# Mutating an antibody Fv against a bacterial SCP2 domain

The target is an SCP2 domain-containing protein from a Deltaproteobacteria bacterium.

Target sequence: MAVESVKDVFESLIPGRLERKPELAGQINAKYKFDVAGDDGGTWVVDLTTEGGSVTAGDGEADCNINIEAEDLMAIISGELNGQMAFMTGKLKVTGDMMLAMKLGSILGG

Starting antibody Fv: VH: QVQLQESGPGLVKPSQTLSLSCTVSGGSVSSGRTQWSWIRQYPGKGLEWIGYILNSQLIAYNPSLKSRITISQHTSENQFSLKLNSVTVADTAVYYCARLAYDEEKDEFSEIWGQGTMVTVSS VL: QSVLTQPPSASGSPGQSVTISCTGTSSDVGYGLVASWYQHHPGKAPKLIISEGTKRLSGVPDRFSGSKSGNTASLTVSGLQAEDEAEYYCSSGDGLDTIVFGGGTKLTVL

Predicted complex (target, then binder):
């Protein structure tokens, strides 16, 4: 499925991953907050503390907070930007539980 | 300028634990957004990534070795270490430590390797 | 587990160009291949020469260039010189947190 916008990531990509790999929520058992800046940005919470997980638009409590520009997020999704390099250059900002950031590939389709 | 030097035994017996240290000079092992890695090269073969510690917090291991590896940061000695349990002859290799960080002034990554230390696993 | 496949050897005469390929499996990459390239002369430590797929590091001769297309990264050495005889490795992230090296290519200058 082609992912063309930030909204597609949270409404289609991530939910689709959770459907194909329902065990993922139990393996992670945590909440992520994505604060995406720029055009088509917004805030989403990915809640993996319930069976199958969920993605909700809007603010909320989370164990791991991700701050990223919309352009950079889409570059990661398309493979133009490596997630590890994005972290090291400061494009992917992580606060809260840093160990949870290592599991983002499972969620974002890496 | 940052420099790295591996140290540890050159010979280890099968079933023992291989312990290596990497001493950092000209910089701090606690530097933020810095990746400290262990890599090895089998005799006559290619490079194999063993693992890293990133940002003094995030540890990742090669899945094929994960059950036997421990990487630790030792801030007071300005070192990071590798322990590889239950070694066999297949673990005979040159072991390198390396530092990867982003140089904001040059807008490029900078990676620095130690000279390597040969470890032989033999009875 | 991702695998990066390189030809085991390559050769060229002085002044010619040689291209070394590095191919990942599409199912294991999850996104496009963003490779780093290392030059390794026997008896010395490996040296990073290309990062972020295409970026030549400071101090690396401009006859070295990196390119990518989908799941394949390439290193091209133009104007081949005797000192370019070395082993060349590609490397890439494998998901968000692990790293893989290709098997290496021995470049011979004839």
């Amino acid at each position: 499925m082609a992912v063309e916008s930030v909204k597609d990531v949270f409404e289609s990509l991530i939910p689709g991953r959770l459907e194909r790999k329902p065990e993922l929520a139990g393996q992670i058992n945590a909440k992520y907050k994505f604060d995406v800046a720029g055009d088509d940005g917004g805030t989403w919470v990915v809640d993996l503390t319930t069976e199958g997980g969920s993605v909700t638009a809007g603010d909320g409590e989370a164990d791991c907070n991700i701050n990223i520009e919309a352009e950079d997020l889409m570059a990661i999704i398309s493979g133009e930007l490596n997630g590890q390099m994005a972290f090291m250059t400061g494009k992917l900002k992580v606060t809260g539980d840093m160990m949870l950031a290592m599991k983002l590939g499972s969620i974002l389709g890496g | 300028q940052v420099q790295l030097q591996e140290s540890g035994p050159g010979l280890v017996k099968p079933s023992q634990t291989l312990s290596l240290s990497c001493t950092v000079s000209g910089g701090s092992v606690s530097s933020g957004r810095t990746q400290w890695s262990w890599i090895r090269q089998y005799p006559g073969k290619g490079l194999e990534w063993i693992g890293y510690i990133l940002n003094s917090q995030l540890i990742a291991y090669n899945p094929s070795l994960k059950s036997r590896i421990t990487i630790s940061q030792h801030t007071s000695e300005n070192q990071f270490s590798l322990k590889l349990n239950s070694v066999t002859v297949a673990d005979t290799a040159v072991y390198y430590c390396a530092r990867l960080a982003y140089d904001e002034e040059k807008d490029e990554f900078s990676e620095i390797w130690g000279q390597g230390t040969m470890v032989t696993v033999s009875s | 587990q991702s695998v990066l496949t390189q030809p085991p050897s390559a050769s060229g005469s002085p002044g010619q160009s040689v291209t070394i390929s590095c191919t990942g499996t599409s199912s294991d990459v999850g996104y496009g291949l963003v490779a780093s390239w290392y030059q390794h002369h026997p008896g010395k430590a490996p040296k990073l020469i290309i990062s972020e797929g295409t970026k030549r590091l400071s101090g690396v001769p401009d006859r070295f260039s990196g390119s990518k297309s989908g799941n394949t990264a390439s290193l091209t050495v133009s104007g081949l010189q005797a000192e370019d005889e070395a082993e060349y490795y590609c490397s890439s992230g494998d998901g968000l947190d692990t790293i893989v090296f290709g098997g290496g290519t021995k470049l011979t200058v004839l």

The site is largely helical. It combines hydrophobic side chains, including target M85, F87, M88 and M102, with the polar target N82 and Q84. HC and LC mark the binder's heavy and light chains, each numbered sequentially. Every structure and binding outcome here comes from computation, not measurement.

Each variant is built on and compared with the reference, the best design so far, which is initially the starting Fv.

## 1. HC Y52F and LC D97S

For the HC Y52F, LC D97S variant, we'd expect binding on par with the reference's. Without its hydroxyl, the HC 52 ring moves from target M102 to Q84. LC S97 keeps the contact with target M102 and adds a hydrogen bond to its backbone, while HC L58 leaves target M98 and M99. Gains and losses may cancel.

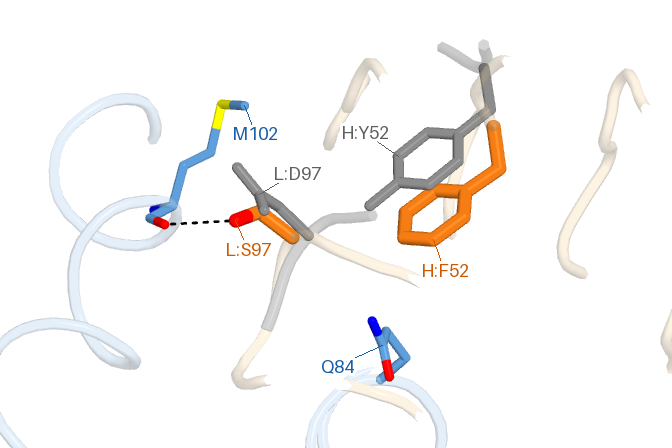
LC D97S and HC Y52F near target Q84 and M102, with old side chains gray, new ones orange and target residues blue. In every panel, a dashed line is a polar contact in that particular model; some don't hold up in repeat predictions, and the text doesn't count them.

## 2. HC R33W, HC Y102T and LC Y31N

The binder takes on HC R33W, HC Y102T and LC Y31N, and its predicted affinity falls sharply. In the reference, HC Y102 rests on target T89 and LC Y31 on target G110, while HC R33 only grazes the surface. Losing both rings may matter, but the variant cannot be placed reliably, so the cause stays open.

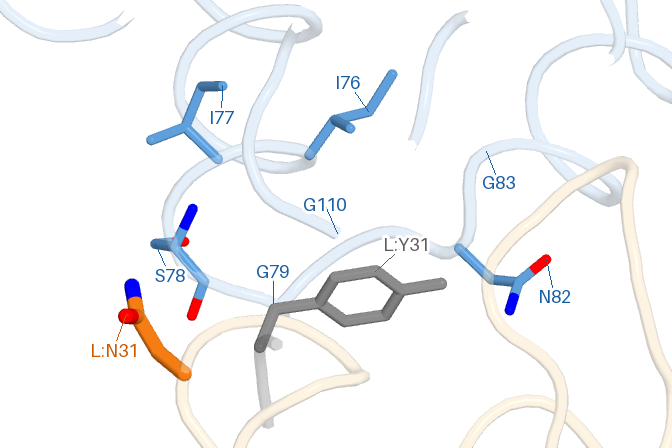
LC Y31N, overlaid on the earlier pose, near target I76, I77 and G110.

## 3. HC Q35R, LC L33N and LC V34P

Together, HC Q35R, LC L33N and LC V34P boost predicted affinity. HC 35 trades packing against target M88 for a hydrogen bond to target Q84, whose amide can accept one from arginine. LC 34 moves from target E80 to N82, which LC N33 also brushes. No single mutation can take the credit, and all three enter the new reference.

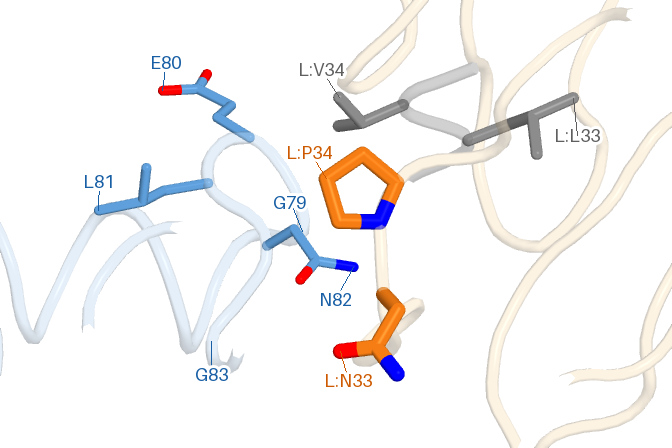
LC V34P and LC L33N beside target G79 through G83.

## 4. HC R33M and LC L96N

The predicted effect of HC R33M with LC L96N is reduced target engagement. HC R33 donates a hydrogen bond to the target F87 backbone, which a methionine side chain cannot do. In a different pose, HC M33 lies against target F87, A101 and M102. The polar LC N96 loses leucine's contact with target M102. Either loss could contribute.

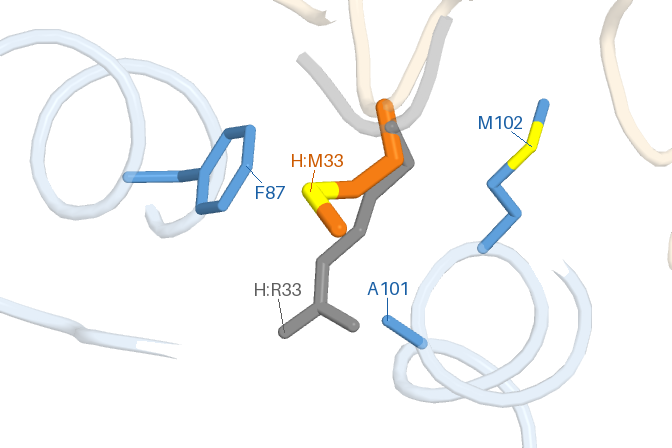
HC R33M near target F87, A101 and M102, with the old binder overlaid on the new pose.

## 5. HC Y102T and LC P34H

Here the variant carries HC Y102T and LC P34H, and its modelled binding is weaker than the reference's. HC T102 reaches target M85 and M88 as well as T89, and LC H34 hydrogen-bonds to target N82. However, the pose shifts: HC R35 loses its bond to target Q84, and HC L54 leaves target Q84 and F87. Those losses seem to outweigh the local gains.

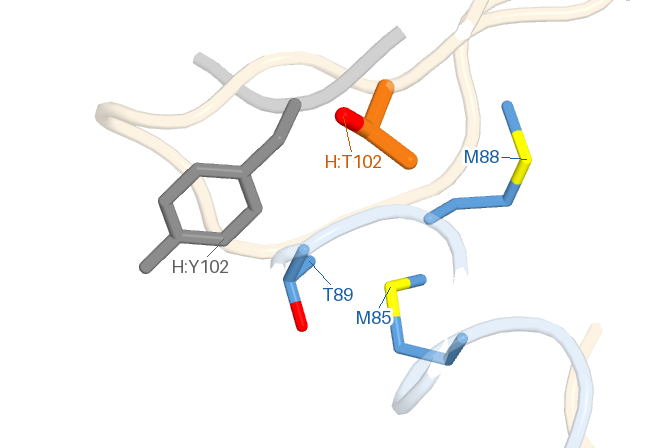
HC Y102T with target M85, M88 and T89.

## 6. LC L96M and LC D97G

With LC L96M and LC D97G, we'd expect binding to match the reference's. Both original side chains lean on target M102, whereas their replacements only skim it. These particular contacts appear dispensable.

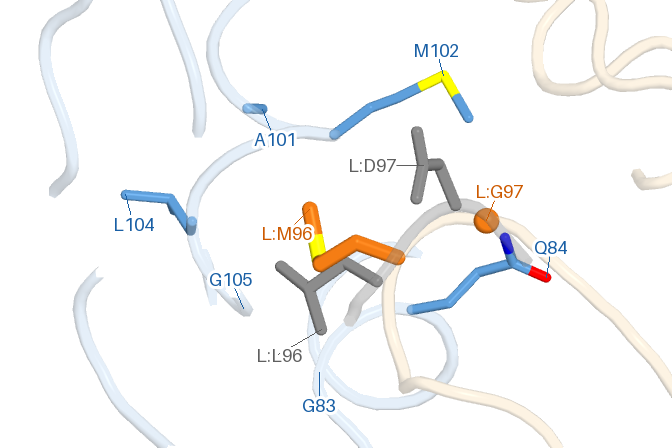
LC L96M and LC D97G near target M102 and G105.

## 7. HC Y52K, HC A60N and LC P34Q

HC Y52K, HC A60N and LC P34Q modify the binder, and its computed affinity falls. HC K52 lacks tyrosine's hydrogen bond to target Q84. HC N60 meets target M102, while HC L58 loses target M99 and M102. LC 34 turns from target N82 to bond with the target G79 backbone. The new polar contacts may be poor compensation for lost hydrophobic packing.

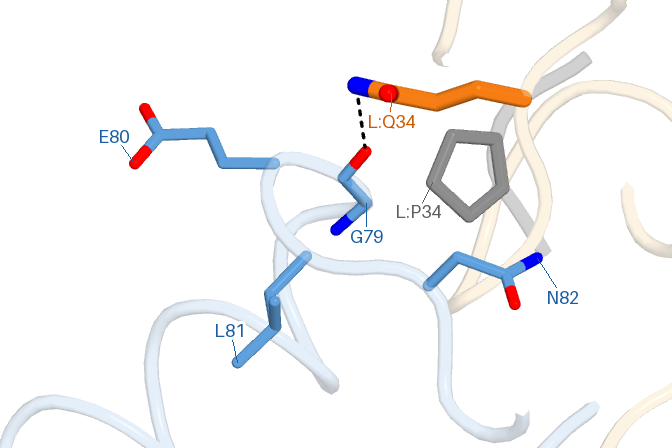
LC P34Q beside target G79, E80, L81 and N82.

## 8. HC R35V and HC L54D

The HC R35V and HC L54D mutations severely compromise predicted affinity, and no trustworthy pose emerges. Valine cannot reproduce arginine's hydrogen bond to target Q84. Aspartate puts a charge where leucine covers target Q84, F87 and M88, and burying it on that greasy surface would probably be costly.

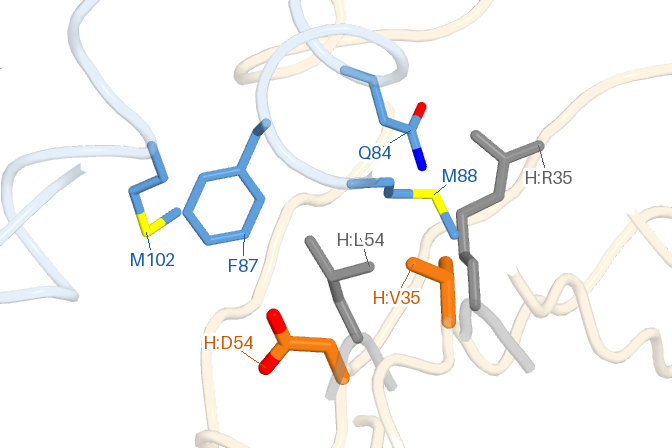
HC L54D and HC R35V with target Q84, F87, M88 and M102.

## 9. LC G95F and LC I99M

The effect of LC G95F and LC I99M on modelled engagement is an improvement. Neither position has a steady target contact beforehand. Now LC F95 nestles among target I76, G83, L92, L104 and G105, where aliphatic side chains offer a nonpolar surface and glycines plausibly leave room for a ring. LC M99 only grazes target Q84. Both mutations join the reference.

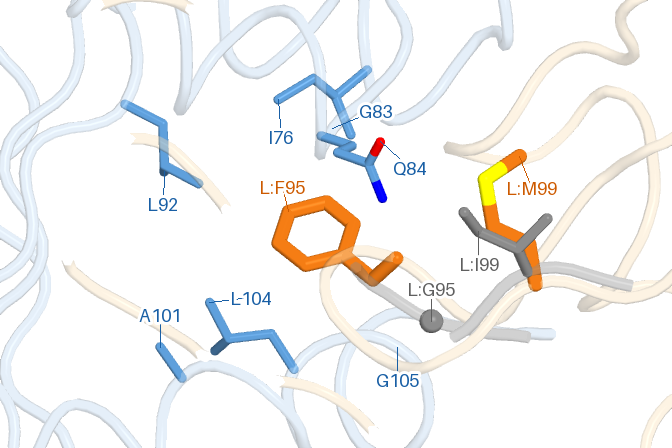
LC G95F and LC I99M near target I76, Q84, L92 and L104, with the old binder overlaid on the new pose.

## 10. HC Y102F and LC Y31R

This variant combines HC Y102F and LC Y31R, and its predicted binding is level with the reference's. HC 102 lets go of target T89, while LC R31 lies against target I77 as tyrosine does. A backbone hydrogen bond between LC G32 and target G83 disappears, perhaps offset by LC F95 reaching target L108.

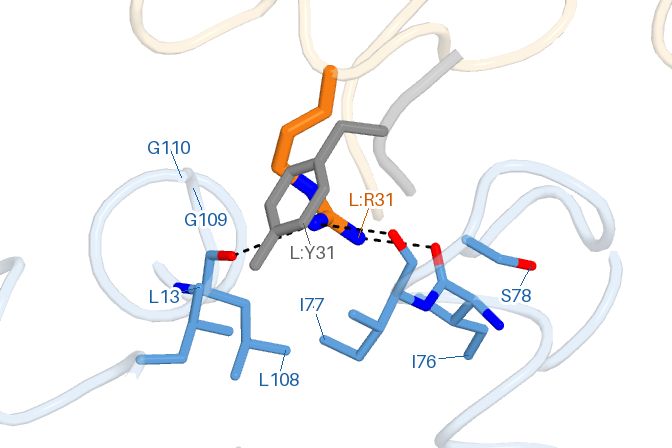
LC Y31R near target L13, I77 and L108.

## 11. HC L54P, HC L100M and HC F109S

For HC L54P, HC L100M and HC F109S, we'd expect far weaker binding than the reference's. All three original residues touch target M88, and HC F109 also covers target M85 and T89. The variant has no dependable pose. A likely reading is that serine strips away hydrophobic surface and proline distorts its loop.

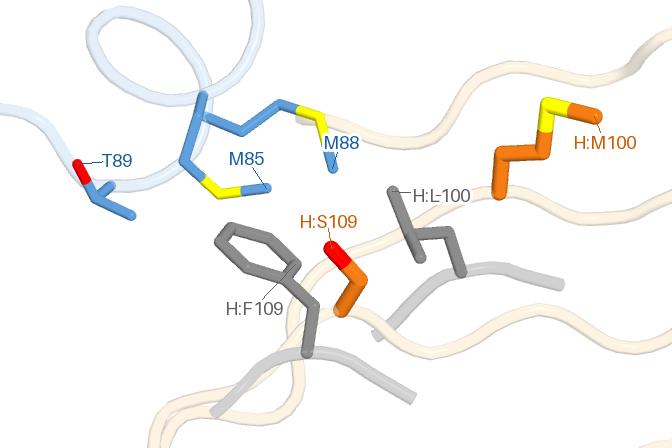
HC F109S and HC L100M with target M85, M88 and T89.

## 12. HC R35Q, LC P34V and LC F95G

HC R35Q, LC P34V and LC F95G restore three starting residues, and predicted affinity drops. HC Q35 still bonds to target Q84, and LC V34 still meets target N82. LC G95, however, has no side chain to lay against target I76, L92 and L104, which makes the missing ring the leading suspect.

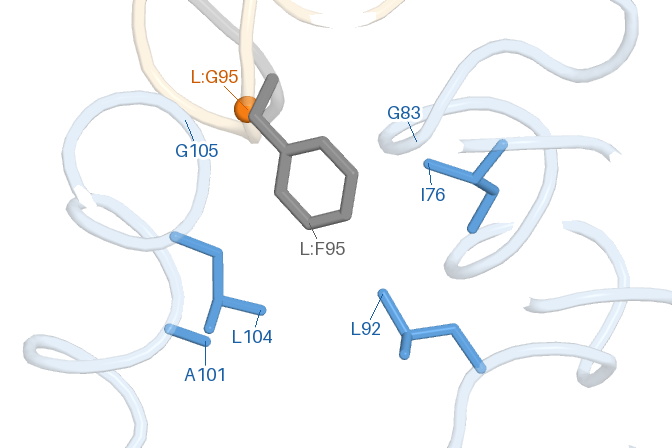
LC F95G near target I76, L92 and L104.

## 13. HC T34Y and LC S26T

The HC T34Y and LC S26T mutations compromise computed affinity. HC 34 skims target M88 before and after, and LC 26 loses only a glancing touch on target G110, so direct contacts explain little. The cost may be indirect, since LC E52 leaves target M85 and LC G32 loses its bond to target G83.

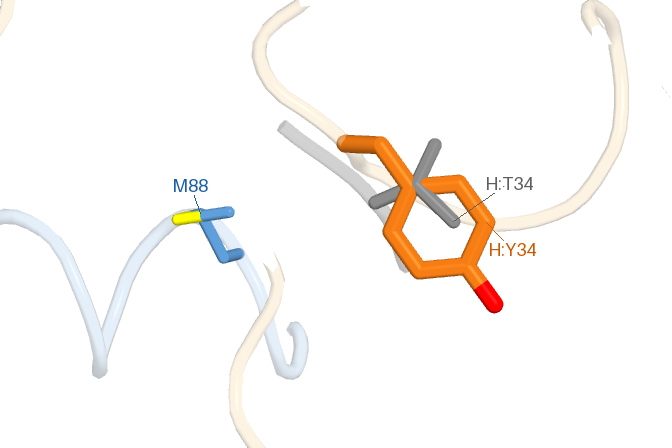
HC T34Y beside target M88.

## 14. HC R35Q and LC P34V

With HC R35Q and LC P34V, predicted engagement is comparable to the reference's. HC 35 loses its bond to target Q84, and LC 34 exchanges target L81 for G79. A new salt bridge between LC D28 and target R17 may compensate. Variant 12 differs from this one only by LC F95G and fares worse, which isolates the ring's contribution. The reference stays unchanged.

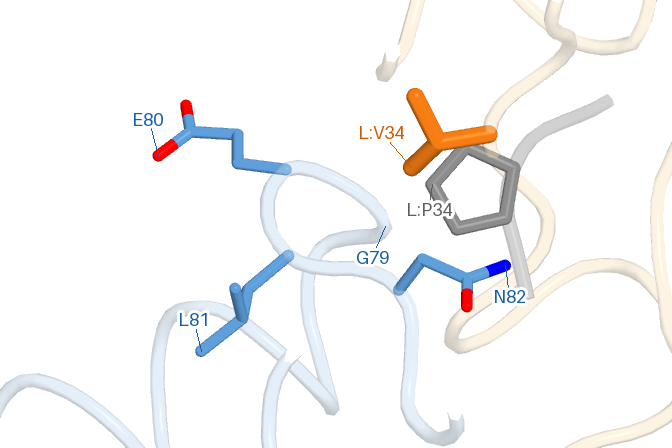
LC P34V beside target G79, E80, L81 and N82.

## 15. LC L57Q and LC D94E

Under assessment here are LC L57Q and LC D94E, and expected binding is on par with the reference's. LC 57 has no lasting target contact in either form, and LC E94 gives up only faint touches on target G105 and S106. Both positions seem peripheral.

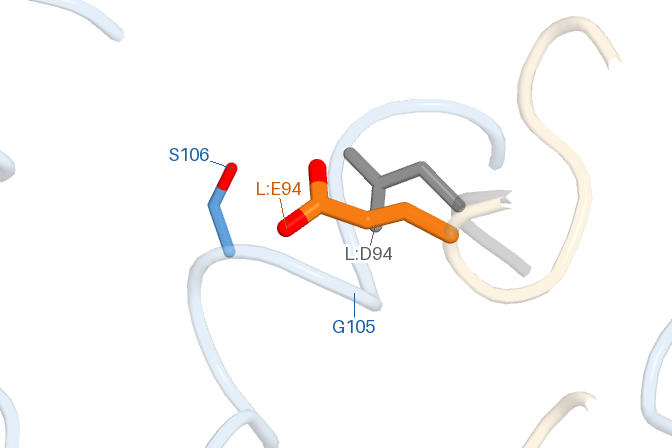
LC D94E near target G105 and S106.

## 16. HC R35Y, HC I59L and LC S26P

For HC R35Y, HC I59L and LC S26P, we'd expect much weaker binding than the reference's. No reliable pose is found. HC I59 and LC S26 hardly reach the target, whereas HC R35 engages target Q84 and M88. A rigid ring may fit poorly there, although proline could also disturb the LC loop.

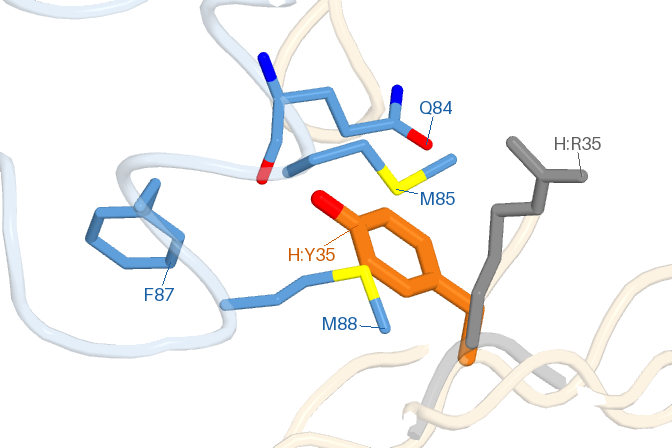
HC R35Y, overlaid on the earlier pose, near target Q84, M85, F87 and M88.

## 17. HC Y52N and LC V29F

The binder receives HC Y52N and LC V29F, and its predicted affinity rises greatly. Direct contacts do not explain it: HC N52 loses tyrosine's bond to target Q84, and LC 29, previously without steady contact, only brushes target G79. Elsewhere, LC Y31 gains backbone-to-backbone hydrogen bonds with target I76 and I77, and the framework residue LC K68 bonds to the target S78 backbone. The LC loop may therefore be better seated. Both mutations are kept.

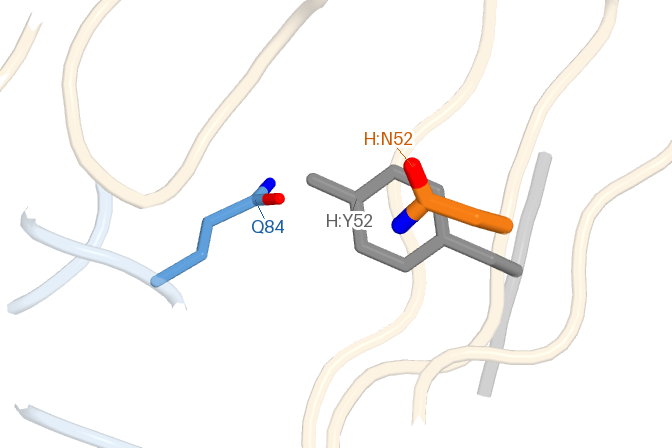
HC Y52N beside target Q84.

## What this target wants

Variant 17 is the best design, with predicted binding far stronger than the starting Fv's. It carries HC Q35R and Y52N, plus LC V29F, L33N, V34P, G95F and I99M.

Final sequence: VH: QVQLQESGPGLVKPSQTLSLSCTVSGGSVSSGRTRWSWIRQYPGKGLEWIGNILNSQLIAYNPSLKSRITISQHTSENQFSLKLNSVTVADTAVYYCARLAYDEEKDEFSEIWGQGTMVTVSS VL: QSVLTQPPSASGSPGQSVTISCTGTSSDFGYGNPASWYQHHPGKAPKLIISEGTKRLSGVPDRFSGSKSGNTASLTVSGLQAEDEAEYYCSSGDFLDTMVFGGGTKLTVL

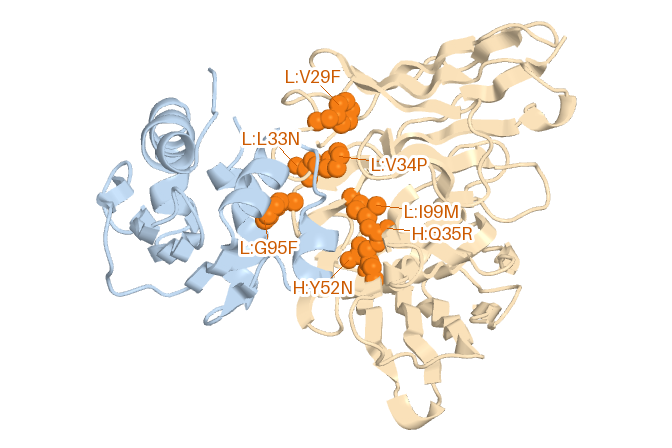
The final complex, with the target pale blue, the binder pale orange and side chains that differ from the start as orange spheres.

The predictions favor covering two hydrophobic patches. The clearest preference is for an aromatic ring over glycine at LC 95, against target I76, L92 and L104. The patch around target M85, F87 and M88 appears to want nonpolar partners such as HC L54, L100 and F109, though the evidence comes from combined mutations.

Around these patches, the favored design bonds LC Y31, G32 and K68 to the target backbone. Arginine or glutamine serves at HC 35 near target Q84, and compact proline or valine serves at LC 34 near target N82.

The predictions disfavor combinations that put aspartate or proline at HC 54, serine at HC 109, valine or tyrosine at HC 35, or histidine or glutamine at LC 34. They also suggest avoiding a new hydrogen bond that comes at the expense of hydrophobic packing elsewhere.